Interviewer: The target is the DNA transformation protein TfoX, or a portion of it: MDKPVLKDSMRLFEQLGRVKSRSMFGGFGIFVDETMFALVVNDTLHIRADDATIEKYKQQGYEPYVYKKRGFPVVTKYYALPEDCWSHPDSILNEVRAALEVAKAERETQAQAKPDRLKDLPNLRLATERMLKKAGIDTVESLQTLGSVEAYKAVQRTHTAEVSLELLWALEGAIEGKHWSVIPQNRRDELLRHL

The starting design is an 83-residue minibinder: GPERYERIVLIALDGFTGDPEKQYEIFKDLVDLFSVPFRDLLDAFEFYVRREAERRRRGGEYPPEDLAKMRLVEFLKRKWDAQ

Co-folded model of the target and the binder:
């Protein structure tokens, strides 16, 4: 276990709550209550930055962790603290508390995110959303209430050309939260009988 | 667009597993590491998966591995939305 900085970090951060680490992408992510806010790579502590703190850290000469996959770099949002930061553990804690608060807020927001547009449902795209809206189906809730068969018929009524059954499968999958290809044949046959 | 996440999507594809729960954890780790919204990363992943599947489609059929990736995309969406 690589490890003086990981061990020291875990011990220091116990003041923040229940601390865990997990191996990831060349280092060890550090979590409190399922929220990642720090990363140890090459025995160097890195902390999570947001857009505002990135500019501060760049001005201070802190470097981001860059993950390299097969020779191409991908810059992370985790910035290395200076090695001498361990002379001032209370300063580390102050930086990390701020990072943890930002990370908690982001995680809570993303965990509560729901699809709010038709195009964001499985199988559907902007063009499909436009077709549905033209047919009077404006919201995810209205599609879910109406069902795939009636939505397909509504779209067909706004088109002079025959609308592909691929739309019917796409709509059923969208309602069920599944890719259209997993809809079993007996379900497809049932849907067709109600056209 | 999806191009801004291409390198992160390549990491997700290189680490692809047959275990959807492990793949969900990989996606969460990528979100945490690169500070990208989960749905934006997933939409980009879906874009590249679908494009490659269409390129490989033969006689109206997708290769089984491309169907598996498309099904994985829908699993990840459900898992995220259910929490």
């Amino acid at each position: 276990m690589d490890k003086p900085v990981l061990k020291d970090s875990m011990r220091l951060f116990e003041q923040l709550g229940r601390v865990k680490s997990r191996s990831m992408f060349g280092g060890f992510g550090i979590f409190v209550d399922e929220t990642m806010f720090a990363l140890v790579v090459n025995d160097t502590l890195h902390i999570r930055a947001d857009d505002a703190t990135i500019e501060k850290y760049k001005q201070q000469g802190y470097e981001p962790y860059v993950y390299k996959k097969r020779g191409f770099p991908v810059v992370t949002k985790y910035y290395a603290l200076p090695e001498d930061c361990w002379s001032h553990p209370d300063s580390i804690l102050n930086e990390v508390r701020a990072a943890l608060e930002v990370a908690k807020a982001e995680r809570e927001t993303q965990a509560q995110a729901k699809p709010d547009r038709l195009k964001d449902l499985p199988n559907l795209r902007l063009a499909t959303e436009r077709m549905l809206k033209k047919a009077g189906i404006d919201t995810v809730e209205s599609l879910q209430t109406l069902g795939s068969v009636e939505a397909y018929k509504a779209v067909q009524r706004t088109h002079t050309a025959e609308v592909s059954l691929e739309l019917l499968w796409a709509l059923e999958g969208a309602i069920e939260g599944k890719h259209w290809s997993v809809i079993p044949q007996n379900r497809r046959d049932e849907l067709l009988r109600h056209l | 667009g999806p191009e801004r996440y291409e390198r992160i999507v390549l990491i997700a594809l290189d680490g692809f597993t047959g275990d959807p729960e492990k793949q969900y954890e990989i996606f969460k780790d990528l979100v945490d590491l690169f500070s990208v919204p989960f749905r934006d990363l997933l939409d980009a992943f879906e874009f590249y998966v679908r494009r490659e599947a269409e390129r490989r489609r033969r006689g109206g059929e997708y290769p089984p591995e491309d169907l598996a990736k498309m099904r994985l995309v829908e699993f990840l969406k459900r898992k995220w939305d259910a929490q």

Where does it sit?

Designer: Its first two helices meet strands and loops rich in aromatic residues, while its last two face loops and helices further along the target. All structures and binding effects here are computed, not measured.

Interviewer: Take binder mutations R7->A/L33->E. R7 touches target F72, V74 and the P73 backbone, and L33 touches target F25, T76 and Y78. Is binding better or worse?

Designer: Far worse, in the prediction, and no reliable pose emerges. Burying a charge among aromatics is probably costly, but neither mutation is isolated.

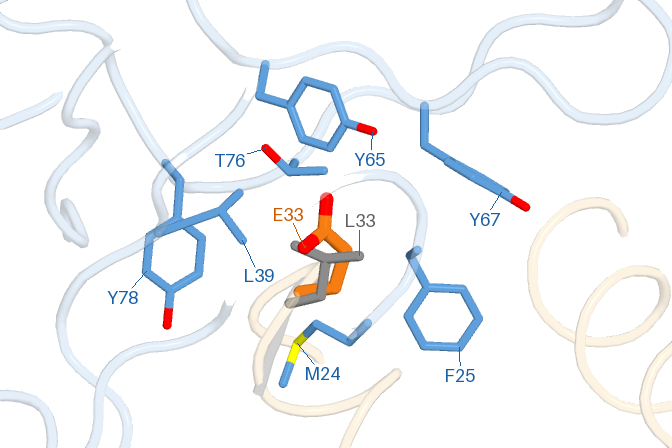
L33->E overlaid on the earlier pose near target F25, T76 and Y78, with old side chain gray, new orange and target residues blue. Each close-up shows one of several predicted models, with close polar atoms joined by dashes; only those that persist from model to model count as bonds in the text.

Interviewer: In helix 4, R78 hydrogen-bonds to the backbone of target G177. Would R78->V hurt the binder's grip?

Designer: No, predicted binding improves, making this the reference, the design later candidates build on. Valine has no lasting target contact here, and the pose shifts, so its contacts don't explain the gain.

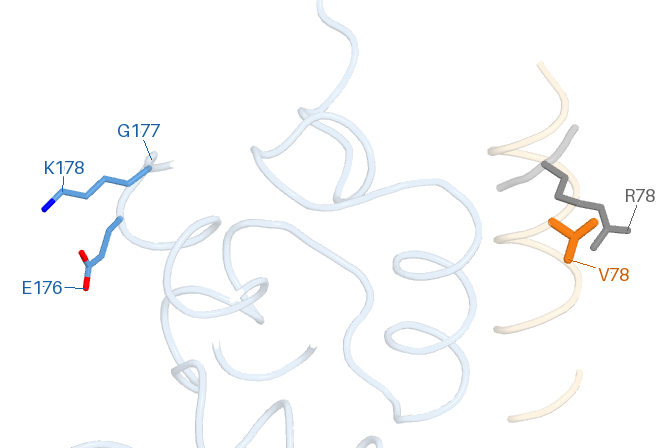
R78->V beside target G177.

Interviewer: Nearby D81 now forms a salt bridge with target K133. Does D81->R help or hurt?

Designer: It's predicted to help, and joins the reference. The pose shifts again, and arginine lies against target P115 and L121, hydrogen-bonding to the P115 backbone. Its reach and hydrogen-bond donors probably suit this loop.

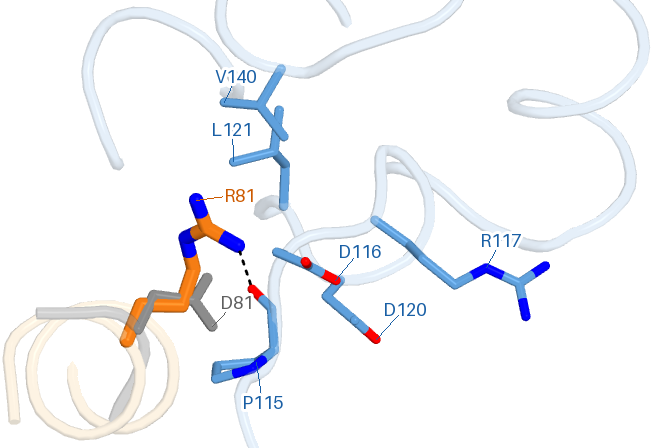
D81->R near target P115 and L121, with the old binder overlaid on the new pose.

Interviewer: L30 in helix 2 rests on target F25, and loop residue P37 on target Q110. Better or worse after L30->D/P37->K?

Designer: Much worse, as modelled. Both new side chains only graze those partners. Lost hydrophobic packing may be responsible, though removing proline could also loosen the loop.

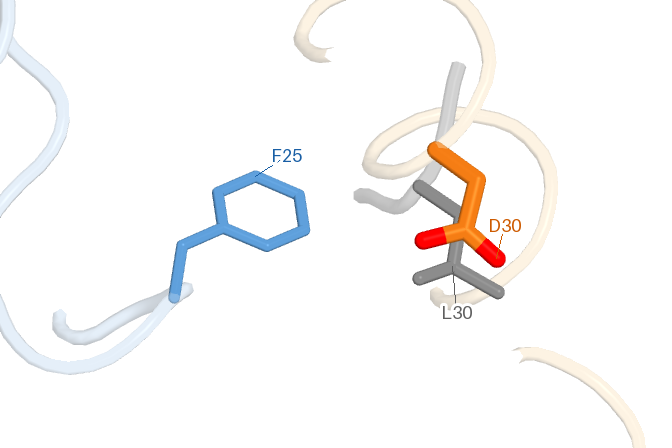
L30->D beside target F25.

Interviewer: Would L30->K alone, at that same contact, weaken the grip?

Designer: Yes, predicted binding falls sharply. Lysine still reaches target F25, but its charge probably suits this nonpolar spot poorly.

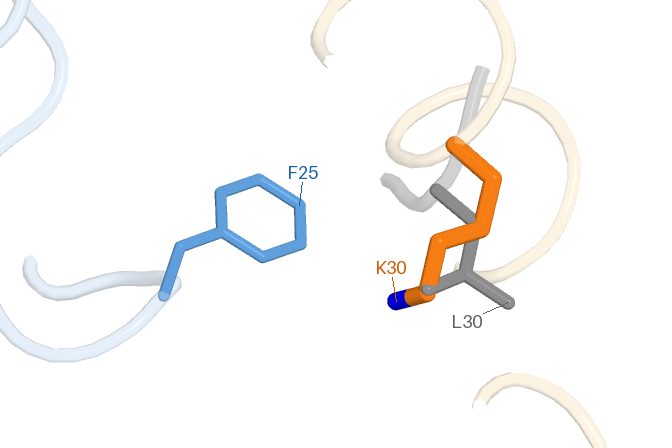
L30->K beside target F25.

Interviewer: In helix 3, R50 lies against target R125, another positive charge. Does R50->D help or hurt?

Designer: Neither, by prediction, so the reference stays. Aspartate makes a salt bridge with R125, but binder R71 loses contacts with target H179 and S181, perhaps offsetting it.

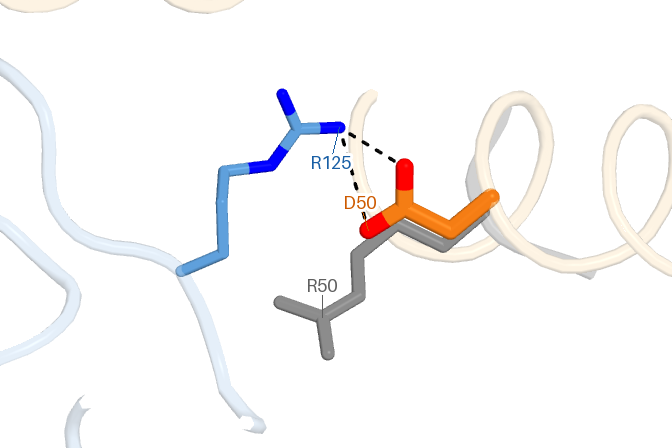
R50->D beside target R125.

Interviewer: I8 in helix 1 touches target V74. Is binding better or worse after I8->F?

Designer: It's computed to be far worse. Phenylalanine still meets V74, while binder R4 loses its hold on target V74 and V75. The ring may be too bulky here.

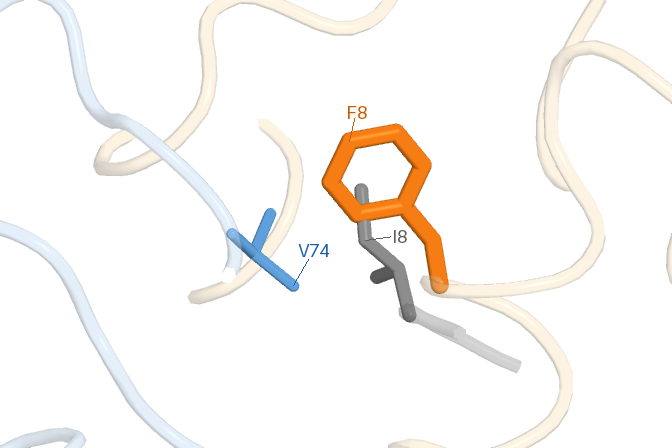
I8->F beside target V74.

Interviewer: Would R81->L hurt, given the arginine's contacts with target P115 and L121?

Designer: No, binding is expected to hold steady, and R81 stays. Leucine loses the hydrogen bond but keeps both neighbours and adds target P122 and G177. Broader packing plausibly compensates.

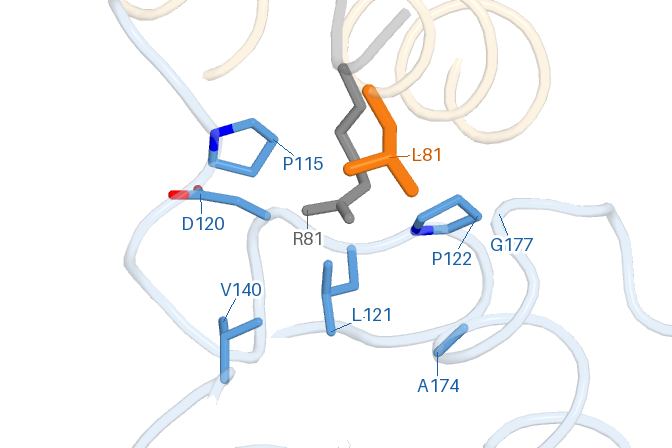
R81->L among target P115, L121, P122 and G177.

Interviewer: Back at the leucine facing target F25, does L30->Y help or hurt?

Designer: It hurts predicted binding. Tyrosine touches F25, but binder I11 no longer does. With lysine also faring poorly, this position seems to need both leucine's shape and its nonpolar character.

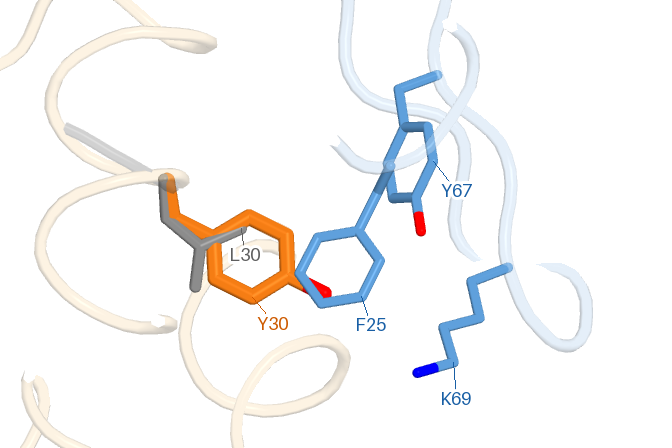
L30->Y near target F25, Y67 and K69.

Interviewer: F47 in helix 3 has no regular target partner, and E74 in helix 4 touches target P122 and H179. Better or worse after F47->D/E74->A?

Designer: Better, as modelled, and both enter the reference. Aspartate forms a salt bridge with target R125, while alanine keeps the glutamate's contacts without its charge. Either or both could account for the gain.

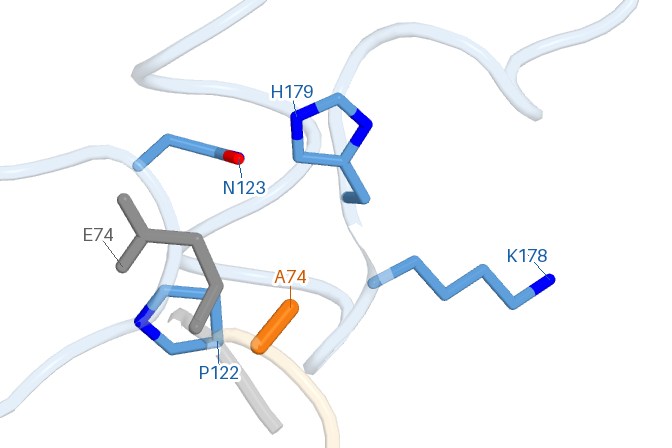
E74->A beside target P122 and H179.

Interviewer: D29 in helix 2 pairs with target R22 and touches target M24 and F25. Would D29->Q loosen the grip?

Designer: No, predicted binding holds, and D29 stays. Glutamine keeps the packing, but both it and binder D32 lack a bridge to R22, suggesting those bridges add little.

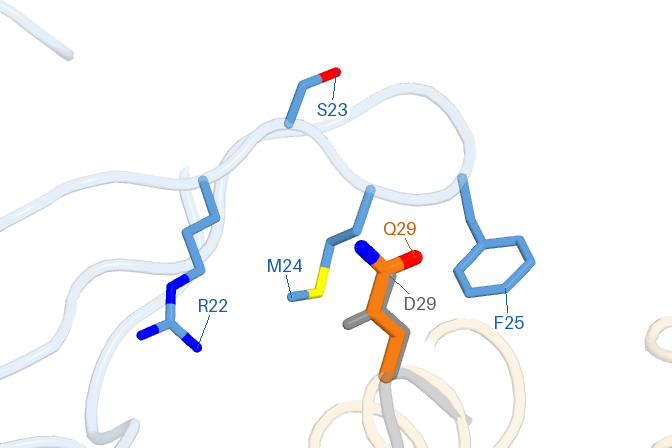
D29->Q near target R22, M24 and F25.

Interviewer: R4 in helix 1 contacts target V74 and hydrogen-bonds to the neighbouring V75 backbone. Does R4->Y help or hurt?

Designer: Neither, in the prediction, so R4 remains. Tyrosine makes both interactions, so the positive charge seems unnecessary.

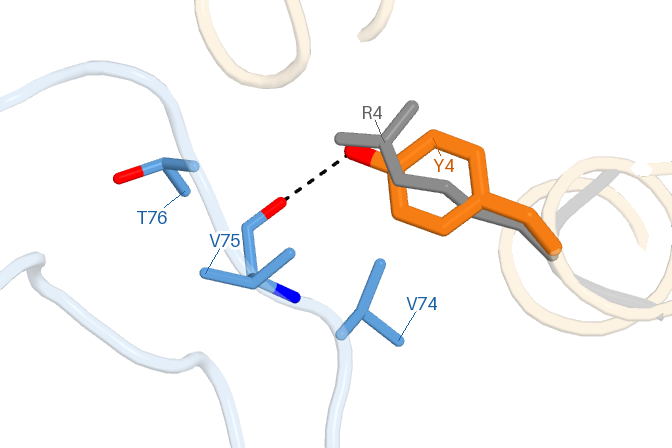
R4->Y beside target V74 and V75.

Interviewer: R71 in helix 4 lies against target H179 and V182 and hydrogen-bonds to target S181. Better or worse after R71->E?

Designer: Binding is expected to be similar, leaving the reference unchanged. Glutamate drops the hydrogen bond but preserves the packing, which may matter more than charge.

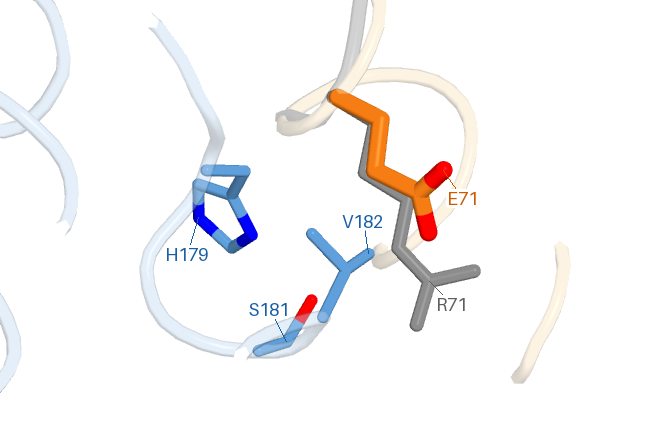
R71->E near target H179, S181 and V182.

Interviewer: D14 in helix 1 forms a salt bridge with target R70. Would D14->E weaken the grip?

Designer: No, modelled binding stays level, and D14 is retained. The bridge survives, probably because these flexible side chains accommodate the extra length.

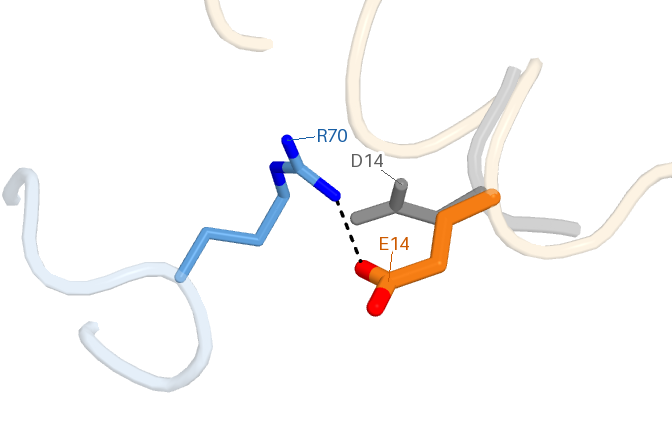
D14->E beside target R70.

Interviewer: D32 in helix 2 pairs with target R22, touches target M36 and hydrogen-bonds through its backbone to target Y78. Does D32->A help or hurt?

Designer: Neither, as computed, so D32 stays. Alanine keeps the M36 contact and the backbone bond, and the R22 bridge again looks dispensable.

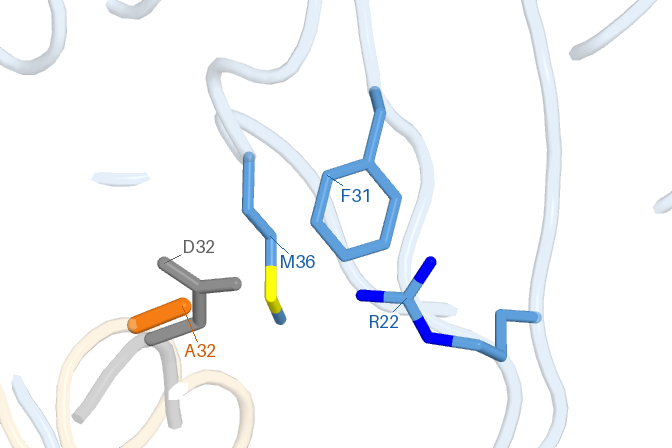
D32->A near target R22 and M36.

Interviewer: In the current reference, V78 rests against target P122 and G177. Better or worse after V78->L?

Designer: About the same, by prediction, and valine remains. Leucine touches the same two residues, so its extra size apparently adds little.

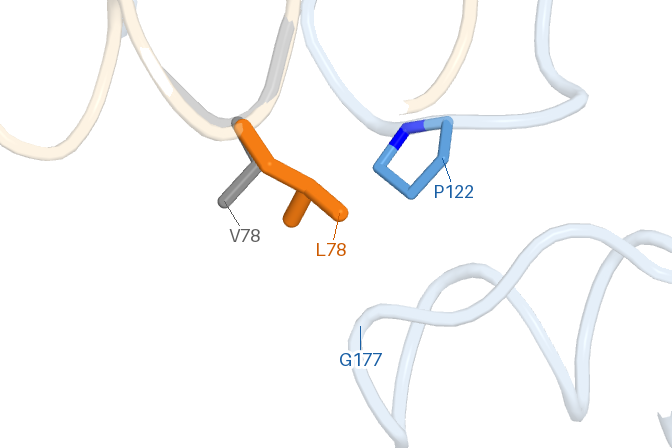
V78->L beside target P122 and G177.

Interviewer: K77 in helix 4 hydrogen-bonds to the target backbone at K119, L121 and L124, and touches target D120. Would K77->A hurt?

Designer: No, binding is predicted to hold, and the reference keeps K77. Alanine loses those bonds and only brushes target D120 and P122. New contacts between binder W80 and target K114 may compensate.

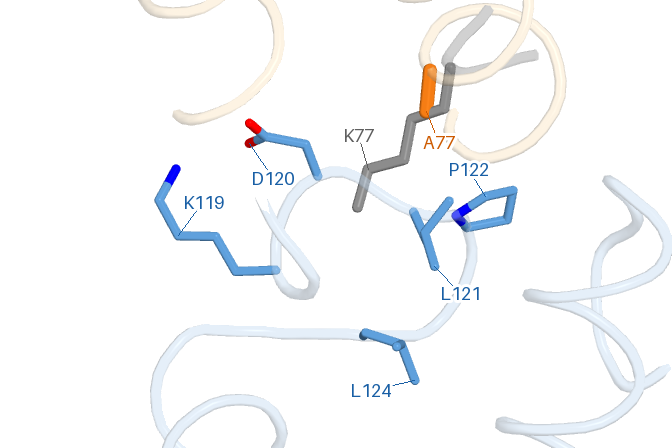
K77->A near target K119, D120, L121, P122 and L124.

Interviewer: Which candidate comes out best overall?

Designer: The one carrying F47->D/E74->A/R78->V/D81->R, predicted to bind far better than the start, with a confidently modelled interface: GPERYERIVLIALDGFTGDPEKQYEIFKDLVDLFSVPFRDLLDAFEDYVRREAERRRRGGEYPPEDLAKMRLVAFLKVKWRAQ

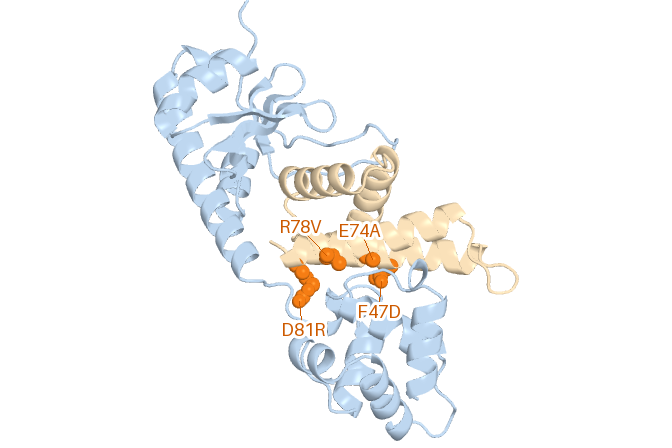
The final complex, with the target pale blue, the binder pale orange and side chains that differ from the start as orange spheres.

Interviewer: What does this target want from a binder?

Designer: The predictions favor well-fitted nonpolar side chains against target F25 and V74: leucine at binder position 30 and isoleucine at 8, with I11, L33 and F34 filling out that patch. In helix 4, they favor valine or leucine at 78, and arginine or leucine at 81 against target P115 and L121. They also favor, as a pair, aspartate at 47 facing target R125 and alanine at 74 against target P122 and H179.

Binder positions 4, 14, 29, 32, 50, 71 and 77 tolerate the replacements tried, so an extra salt bridge or hydrogen bond need not strengthen predicted binding. The predictions argue against charge at 30, aromatic rings at 8 or 30, and removing R7 while making 33 acidic.